The starting design was an antibody Fv directed at an anti-sigma factor antagonist from Deferribacter, possibly a single domain of that protein.

Target sequence: MDILRKEENGIITFKVNSLRIDASVVGELKDVVVKDIVEGAKIILDLNNVEYMDSTSLSVLVFFYKEAKQKGAIFKIVTNNDKVLSIFITTGLIRALEIVKDYDEAVKEILEGS

Starting design: VH: QVQLVQSGAEVKKPGESVKVSCKASGYTIEYSLMHWVRQAPGQGLEWMGWIIAGFDFEQYNEKFKGRVTITADKSTSTAYMELSSLRSEDTAVYYCARDHDDTEYWGQGTTVTVSS VL: DIQMTQSPSSLSASVGDRVTITCKASQNIYNYLAWYQQKPGKAPKLLISSASTLQSGVPSRFSGSGSGTDFTLTISSLQPEDFATYFCQQDRRSTYTFGQGTKVEIK

Structure prediction before any mutation:
């Protein structure tokens, strides 16, 4: 799985450059991202290139959100991909997770103390 | 035809607990958001929390944290809201609501009366 | 917490009038705003989601507008069945907050 990590303005961004995330590969994503979910962390998971996620991979997003909340960290998801957004709508996650369509808006929300 | 059917009215004393059920009839689905809202007599709506049963994922209004527990039975499409350490100000109608296929369904409401 | 303030708290209008209800959020909620109608003794009914999206079966005389912090529900020509209390609700950040409600009465 191709995952790019960058850190700017105290925000860590993980960009997933794969078209799909499923149970066969989501463990790698979990291991990479969870290391940075520490107290006060500010994390963006960029899924703009992702077009499909299965239920196992969606559960990992829930895990990241729960870990961040427990540690007083911020975890946001960025995507404007209609296929993944439709999955978030169908599963109810669009109303439960912090999903933002625009990366710069997500950064702004984090820097304003959301 | 989708319905949310809630358990019947309850009368409680301060310090007791209440558990309200909310069952969807006509289908089973574990990946939808079920939320709970209450309304005190003559007052507005107040969000209590939500659950997505398929992810064991719940969120509570901080006002109720420590007193409210929202659970679900995925096999029966039934959600439960339990409110503990009841006070007279918890007297309200309690509603469940669920999103399904871009439609929002509401239960009929459950009246809980807390009086000494 | 994101607080929602509605104006007015109540209003009286005649059948056929244009009715406007406003809702102000304490911080930017983008378009994460819903409008509900509630009649006495009934559960709330979702009218509008995402600030402006009319729900199926809702009459076209209802419309929503706004983004950011300032939102408006408009009833273009009030009908007798529109007697109700109207609530705005935000659902940004996975927590939800309702406005205090606006009661619409016929003169």
């Amino acid at each position: 799985m191709d995952i790019l990590r960058k850190e700017e303005n105290g925000i860590i961004t993980f960009k997933v450059n794969s078209l799909r995330i499923d149970a066969s590969v989501v463990g790698e994503l979990k291991d990479v991202v969870v290391k940075d979910i520490v107290e006060g962390a500010k994390i963006i998971l960029d899924l703009n290139n992702v077009e499909y996620m299965d239920s196992t991979s969606l559960s990992v997003l829930v895990f990241f959100y729960k870990e961040a909340k427990q540690k007083g960290a911020i975890f946001k998801i960025v995507t404007n991909n209609d296929k993944v957004l439709s999955i978030f709508i169908t599963t109810g996650l669009i109303r439960a997770l912090e999903i933002v369509k625009d990366y710069d808006e997500a950064v702004k929300e984090i820097l304003e103390g959301s | 035809q989708v319905q949310l059917v809630q358990s019947g009215a309850e009368v409680k004393k301060p310090g007791e607990s209440v558990k309200v059920s909310c069952k969807a009839s006509g289908y089973t689905i574990e990946y939808s958001l079920m939320h709970w809202v209450r309304q005190a007599p003559g007052q507005g709506l107040e969000w209590m929390g939500w659950i997505i049963a398929g992810f064991d994922f719940e969120q509570y209004n901080e006002k109720f944290k420590g007193r409210v527990t929202i659970t679900a039975d995925k096999s029966t499409s039934t959600a439960y809201m339990e409110l503990s350490s009841l006070r007279s100000e918890d007297t309200a109608v309690y509603y469940c609501a669920r999103d399904h296929d871009d439609t929002e369904y509401w239960g009929q409401g459950t009246t809980v009366t807390v009086s000494s | 917490d994101i607080q929602m303030t509605q104006s007015p708290s109540s209003l009286s209008a005649s059948v056929g009038d244009r009715v406007t209800i406003t809702c102000k959020a304490s911080q930017n909620i983008y378009n994460y705003l819903a409008w509900y109608q509630q009649k006495p003794g009934k559960a709330p009914k979702l009218l509008i989601s995402s600030a402006s999206t009319l729900q199926s079966g809702v009459p076209s005389r209802f419309s929503g507008s706004g983004s950011g912090t300032d939102f408006t529900l408009t009833i273009s020509s009030l009908q007798p069945e529109d007697f109700a209390t109207y609530f705005c609700q935000q659902d940004r950040r996975s927590t939800y907050t309702f406005g205090q409600g606006t009661k619409v009465e016929i003169k």

All structures and binding changes here came from a computational model, and none was measured. Residues are numbered sequentially along each chain, with HC and LC marking the binder's heavy and light chains.

In CDR-H2, HC Phe55 and Phe57 lay against a largely nonpolar helical surface that included target Leu58, Val62, Tyr65 and Leu93. HC Ile52 and Trp50 continued this contact across target Gly92, Leu93 and Ala96. Target Arg95 formed salt bridges with HC Asp99, HC Glu104 and LC Asp91, while the LC loops also reached target Glu109 and Ser114. Each design was compared with the parent sequence, the best one up to that point.

## Design 1: HC D101N and LC Y30K

HC Asp101 in CDR-H3 had no stable target contact, and LC Tyr30 in CDR-L1 rested against target Glu109. The pair appeared to leave predicted affinity higher, and both substitutions entered the parent sequence.

LC Lys30 formed a salt bridge with Glu109, while HC Asn101 still made no lasting contact. Charge pairing was a plausible explanation, although neither substitution was tested alone.

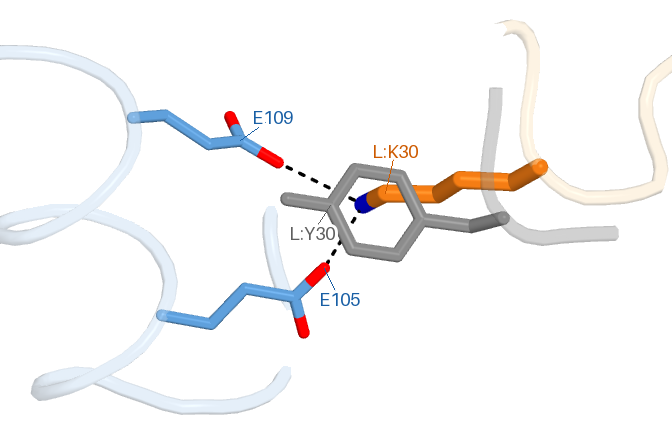
LC Y30K beside target Glu105 and Glu109, with the old side chain gray, the new one orange and target residues blue. Here and below, any dashes link polar atoms that lie close in one sampled model; the text follows the consensus of the predictions, so the two can differ.

## Design 2: HC D99E and LC Q55K

HC Asp99 in CDR-H3 paired with target Arg95, whereas LC Gln55 in CDR-L2 had no steady hold on the target. Predicted affinity showed no real departure from the parent sequence, which was retained.

Neither new residue made a stable contact. Glutamate kept the charge but lost the salt bridge, perhaps because of its extra length, so that bridge may have been dispensable here.

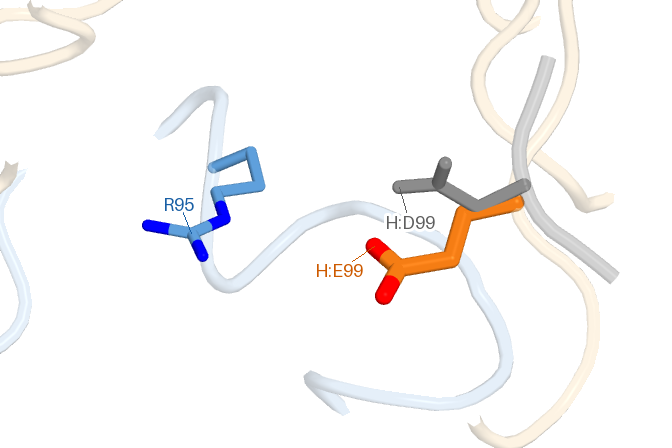
HC D99E with target Arg95.

## Design 3: HC Y31R and HC D99Y

HC Tyr31 in CDR-H1 leaned on target Thr91, and HC Asp99 bridged to Arg95. Modelled binding with the pair worsened, and both were dropped.

HC Arg31 only grazed target Thr90 and Thr91, while HC Tyr99 settled against Gly92, Ile94 and Arg95. HC His100 gained a backbone hydrogen bond to target Thr90, but HC Ile52 left Gly92 and LC Arg93 lost a salt bridge to target Glu98. A bulky ring replacing a small acid may have shifted the interface, though the two effects were not separated.

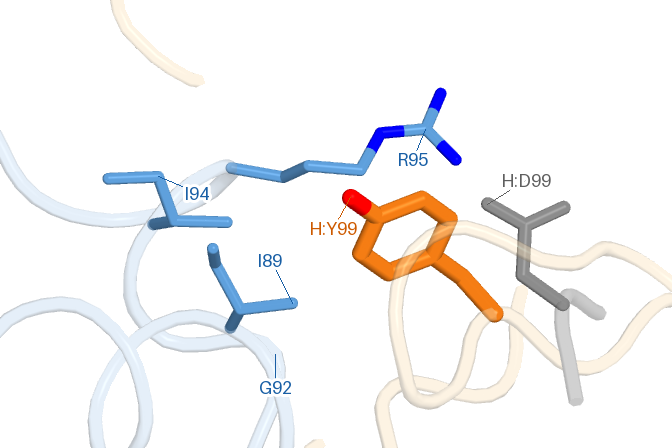
HC D99Y with target Ile89, Gly92, Ile94 and Arg95.

## Design 4: LC K30Y and LC D91R

LC Lys30 paired with target Glu109, and LC Asp91 in CDR-L3 with Arg95. Together the substitutions were about neutral for predicted affinity, and the parent sequence stood.

The restored LC Tyr30 lay against Glu109 and hydrogen-bonded to target Glu112. LC Arg91 put a positive charge near Arg95, while LC Tyr96 gained a bond to the Arg95 backbone. The new hydrogen bonds may have offset the lost salt bridges and the repulsion.

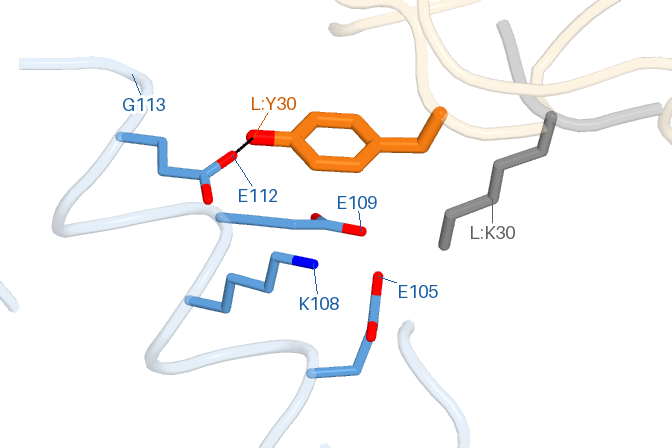
LC K30Y with target Glu105, Lys108, Glu109, Glu112 and Gly113.

## Design 5: HC W50Y

HC Trp50 in CDR-H2 covered target Ala96. The variant gave a large predicted affinity loss and was discarded.

HC Tyr50 still reached Ala96, and HC Leu33 picked up Gly92. However, HC Ile52 lost target Gly92, and HC Phe57 lost Leu93 and Leu97. The broad indole probably supported the packing of its neighbours in a way a smaller ring could not.

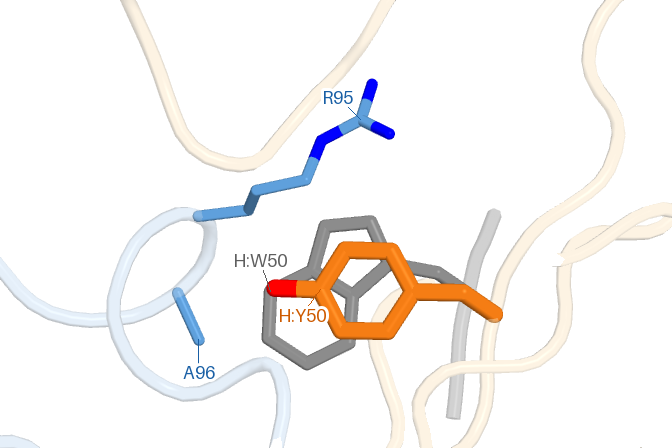
HC W50Y with target Arg95 and Ala96.

## Design 6: HC F57Y

HC Phe57 contacted target Val62, Tyr65, Lys66, Leu93, Ala96 and Leu97. Introduced into the binder, F57Y compromised computed affinity and was not kept.

Tyrosine held the other contacts but lost both leucines. Its hydroxyl was probably ill suited to this nonpolar surface, since burying a polar group costs energy unless it finds a partner.

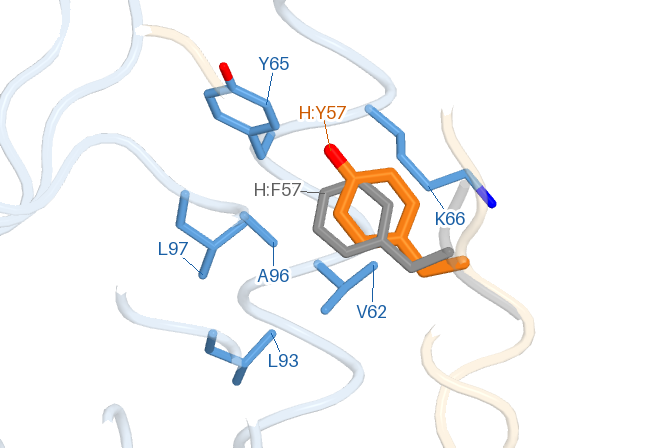
HC F57Y with target Val62, Tyr65, Lys66, Leu93, Ala96 and Leu97.

## Design 7: LC D91H

LC Asp91 formed a salt bridge with target Arg95. D91H appeared to raise predicted affinity and joined the parent sequence.

Histidine both hydrogen-bonded to Arg95 and packed against it. With other acidic binder residues nearby, a ring offering surface contact as well as a polar bond may have been worth more than another negative charge.

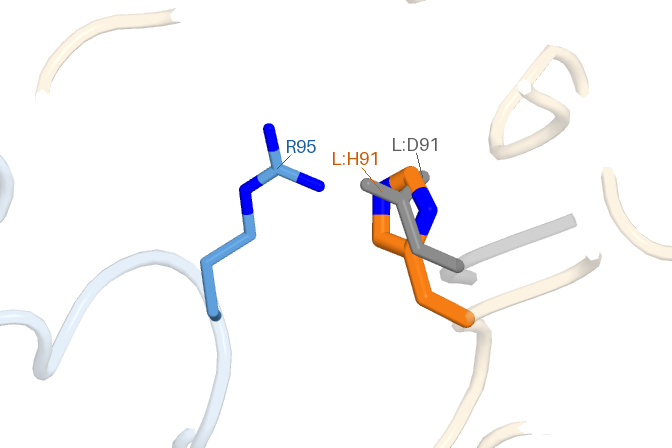
LC D91H with target Arg95.

## Design 8: HC I52L

HC Ile52 in CDR-H2 sat on target Gly92 and Leu93. The predicted affinity was an improvement over the parent sequence, and I52L was carried forward.

Leucine touched the same residues, and HC Leu33 gained contact with target Arg95. Moving the side-chain branch away from the backbone may have allowed a closer fit without changing size or polarity.

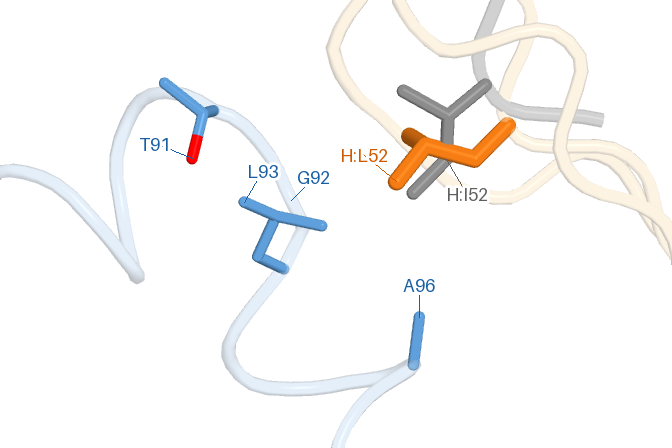
HC I52L with target Thr91, Gly92, Leu93 and Ala96.

## Design 9: LC R93D

LC Arg93 in CDR-L3 lay along target Ser114, hydrogen-bonding to its backbone and side chain. Predicted binding with R93D weakened, so arginine stayed.

Aspartate lost Ser114 and only brushed target Tyr65 and Glu98. It was probably too short, could not donate the same hydrogen bonds, and brought negative charge toward a glutamate.

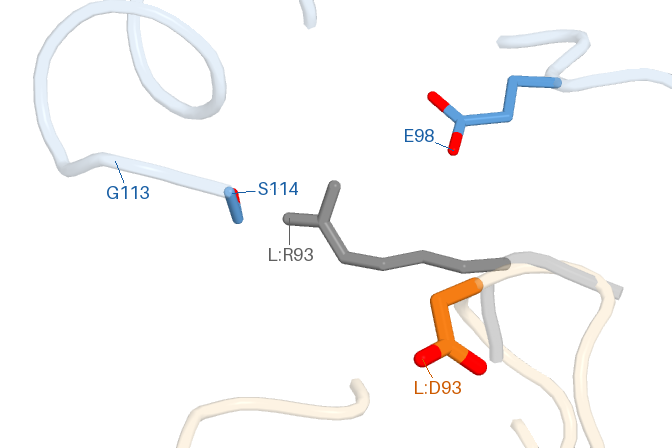
LC R93D with target Glu98, Gly113 and Ser114.

## Design 10: HC W50H

HC Trp50 still rested on target Ala96. The W50H substitution reduced modelled affinity and was set aside.

Histidine made no stable target contact, and HC Gln59 lost a hydrogen bond to target Tyr65. As with tyrosine, a smaller ring seemed unable to fill the space. The contacts did not explain why tyrosine had cost more.

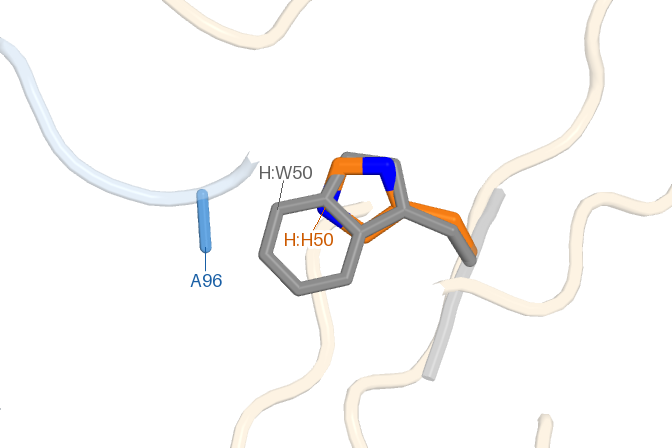
HC W50H with target Ala96.

## Design 11: HC F57W

In this parent sequence, HC Phe57 touched target Val62, Tyr65, Lys66, Ala96 and Leu97. The variant came out near parity in predicted affinity and was not adopted.

Tryptophan kept those contacts and added Leu93, while LC Arg92 gained a salt bridge to target Glu98. Hydrogen bonds were lost from HC Asp56 to target Lys66, HC Gln59 to Tyr65 and LC Arg93 to the Ser114 side chain. The larger ring seemed to trade extra packing for polar contacts.

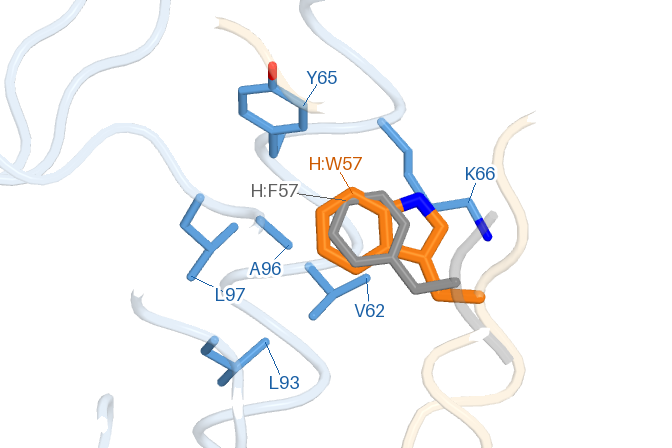
HC F57W with target Val62, Tyr65, Lys66, Leu93, Ala96 and Leu97.

## Design 12: HC F55S

HC Phe55 nestled among target Leu58, Ser59, Val62, Thr91 and Leu93. Once introduced, F55S severely compromised predicted affinity and was rejected.

The model could no longer place the binder with confidence, so no new contacts could be assigned. The phenyl ring likely served as a hydrophobic anchor that a small polar serine could not replace.

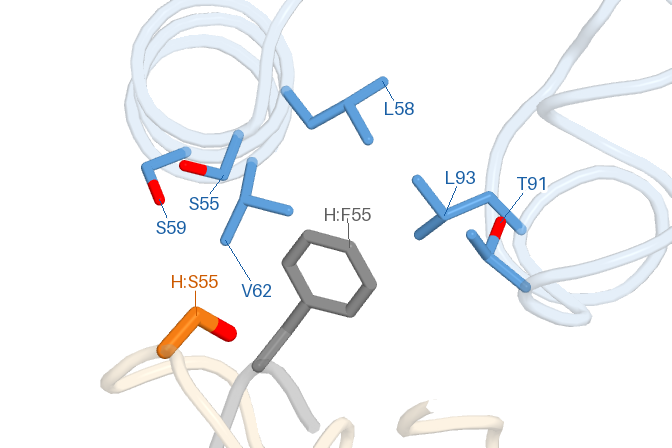
HC F55S with target Ser55, Leu58, Ser59, Val62, Thr91 and Leu93.

## Design 13: HC D99P and LC R92N

HC Asp99 paired with target Arg95. LC Arg92 in CDR-L3 bridged to target Glu109 while sitting near the like-charged Lys76. The pair appeared to leave predicted affinity far lower, and neither was kept.

HC Pro99 made only glancing contact with Arg95, and LC Asn92 had no stable partner. LC His91 lost its hydrogen bond to Arg95, and LC Arg93 its bond to the Ser114 side chain. Because design 2 had tolerated losing the Asp99 bridge, proline's backbone constraint or the loss of LC Arg92 seemed likelier causes, but they could not be distinguished.

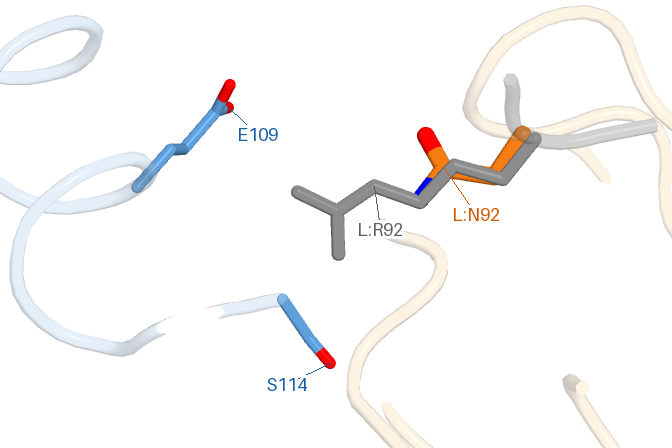
LC R92N with target Glu109 and Ser114.

## Design 14: HC F57H

HC Phe57 spanned target Val62, Tyr65, Lys66, Ala96 and Leu97. Computed affinity declined from that of the parent sequence, and phenylalanine remained.

Histidine lost Leu97 and hydrogen-bonded to the Ala96 backbone. LC Ser94 lost its own bond to that backbone, and HC Gln59 its bond to Tyr65. Again, a more polar ring seemed a poor exchange for nonpolar coverage.

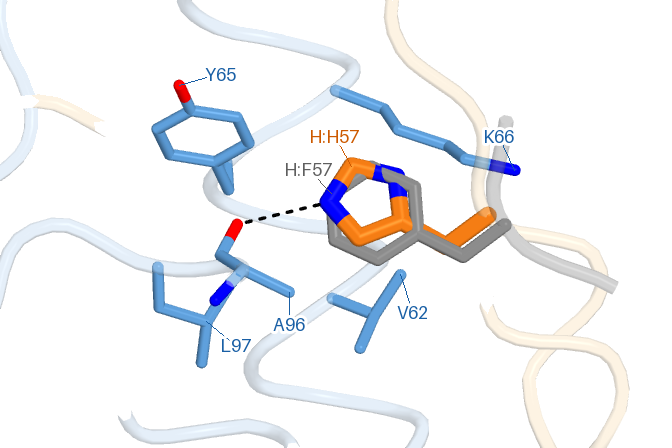
HC F57H with target Val62, Tyr65, Lys66, Ala96 and Leu97.

## Design 15: HC Y31R

HC Tyr31 touched target Thr91 and shared a backbone-to-backbone hydrogen bond with Gly92. Predicted binding with Y31R roughly held, and the parent sequence was unchanged.

Arginine gave up the Thr91 packing but preserved the backbone bond, suggesting that the side chain mattered little. This pointed toward D99Y as the liability in design 3, although the parent sequence had since changed.

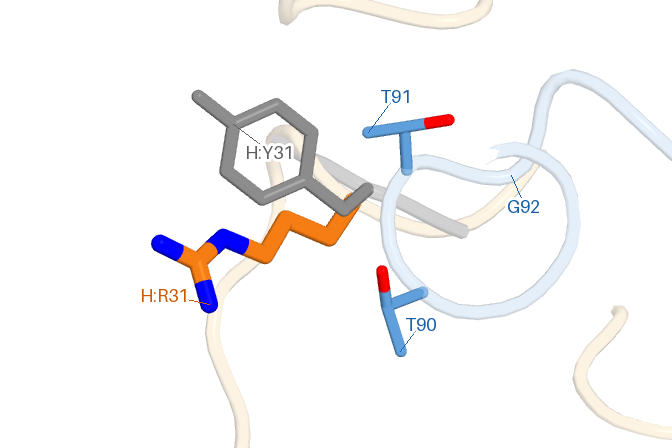
HC Y31R with target Thr90, Thr91 and Gly92.

## Design 16: HC Y31T and HC F57A

HC Tyr31 contacted target Thr91 and Gly92, and HC Phe57 covered the patch around Val62 and Leu97. The substitutions together lowered modelled affinity and were dropped.

HC Thr31 kept the backbone bond to Gly92. HC Ala57 scarcely reached Val62 and Lys66, and HC Gln59 lost its bond to Tyr65. Given the tolerance for arginine at position 31, the missing ring at 57 was the likelier cause, though it was not isolated.

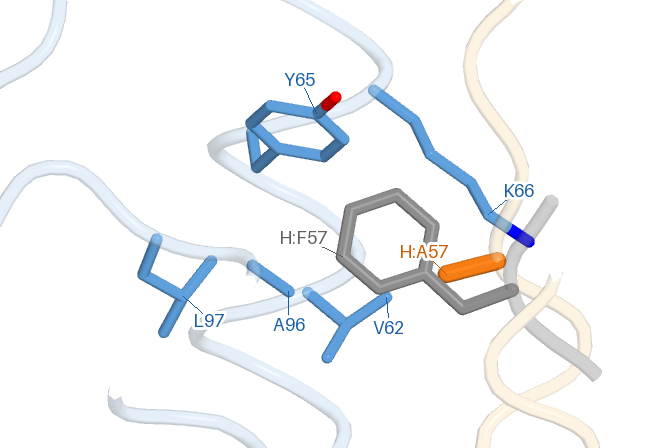
HC F57A with target Val62, Tyr65, Lys66, Ala96 and Leu97.

## Design 17: LC S94A

LC Ser94 in CDR-L3 touched target Ala96 and hydrogen-bonded to its backbone. The variant was roughly at parity in predicted affinity, and serine was retained.

Alanine kept the packing without the bond, and HC His100 gained contact with target Thr90. The hydroxyl apparently offered little net benefit.

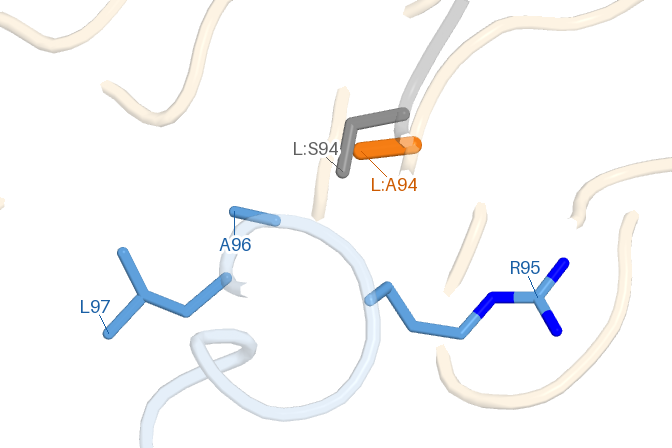
LC S94A with target Arg95, Ala96 and Leu97.

## The final design and what the target favored

The best sequence was design 8, carrying HC I52L, HC D101N, LC Y30K and LC D91H. Its interface was modelled with confidence, and its predicted binding was far better than that of the starting design.

Final sequence: VH: QVQLVQSGAEVKKPGESVKVSCKASGYTIEYSLMHWVRQAPGQGLEWMGWILAGFDFEQYNEKFKGRVTITADKSTSTAYMELSSLRSEDTAVYYCARDHNDTEYWGQGTTVTVSS VL: DIQMTQSPSSLSASVGDRVTITCKASQNIKNYLAWYQQKPGKAPKLLISSASTLQSGVPSRFSGSGSGTDFTLTISSLQPEDFATYFCQQHRRSTYTFGQGTKVEIK

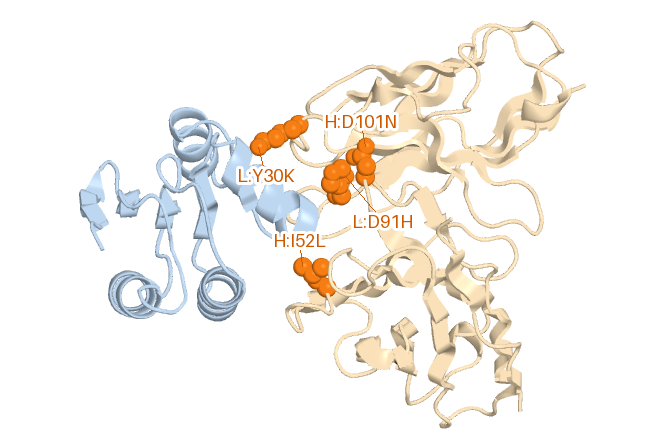
The final complex, with the target pale blue, the binder pale orange and side chains that differ from the start as orange spheres.

Above all, the predictions favored large hydrophobic side chains in CDR-H2: Phe at HC 55 against target Leu58, Val62 and Leu93, Trp at HC 50 over Ala96, and Phe or Trp at HC 57 reaching Leu97. At HC 52, Leu was preferred to Ile.

Around that core, they favored His at LC 91 against target Arg95, which HC Asp99 and Asp102 also engaged, and a long hydrogen-bond donor, Arg, at LC 93 toward Ser114. LC Lys30 and Arg92 complemented target Glu109, although their individual value remained uncertain. HC 31 tolerated Arg with its backbone bond intact, and LC 94 accepted Ala.

The predictions argued against smaller or more polar residues at HC 50, 55 and 57, against an acid at LC 93 and, less certainly because they were tested only in pairs, against Tyr or Pro at HC 99.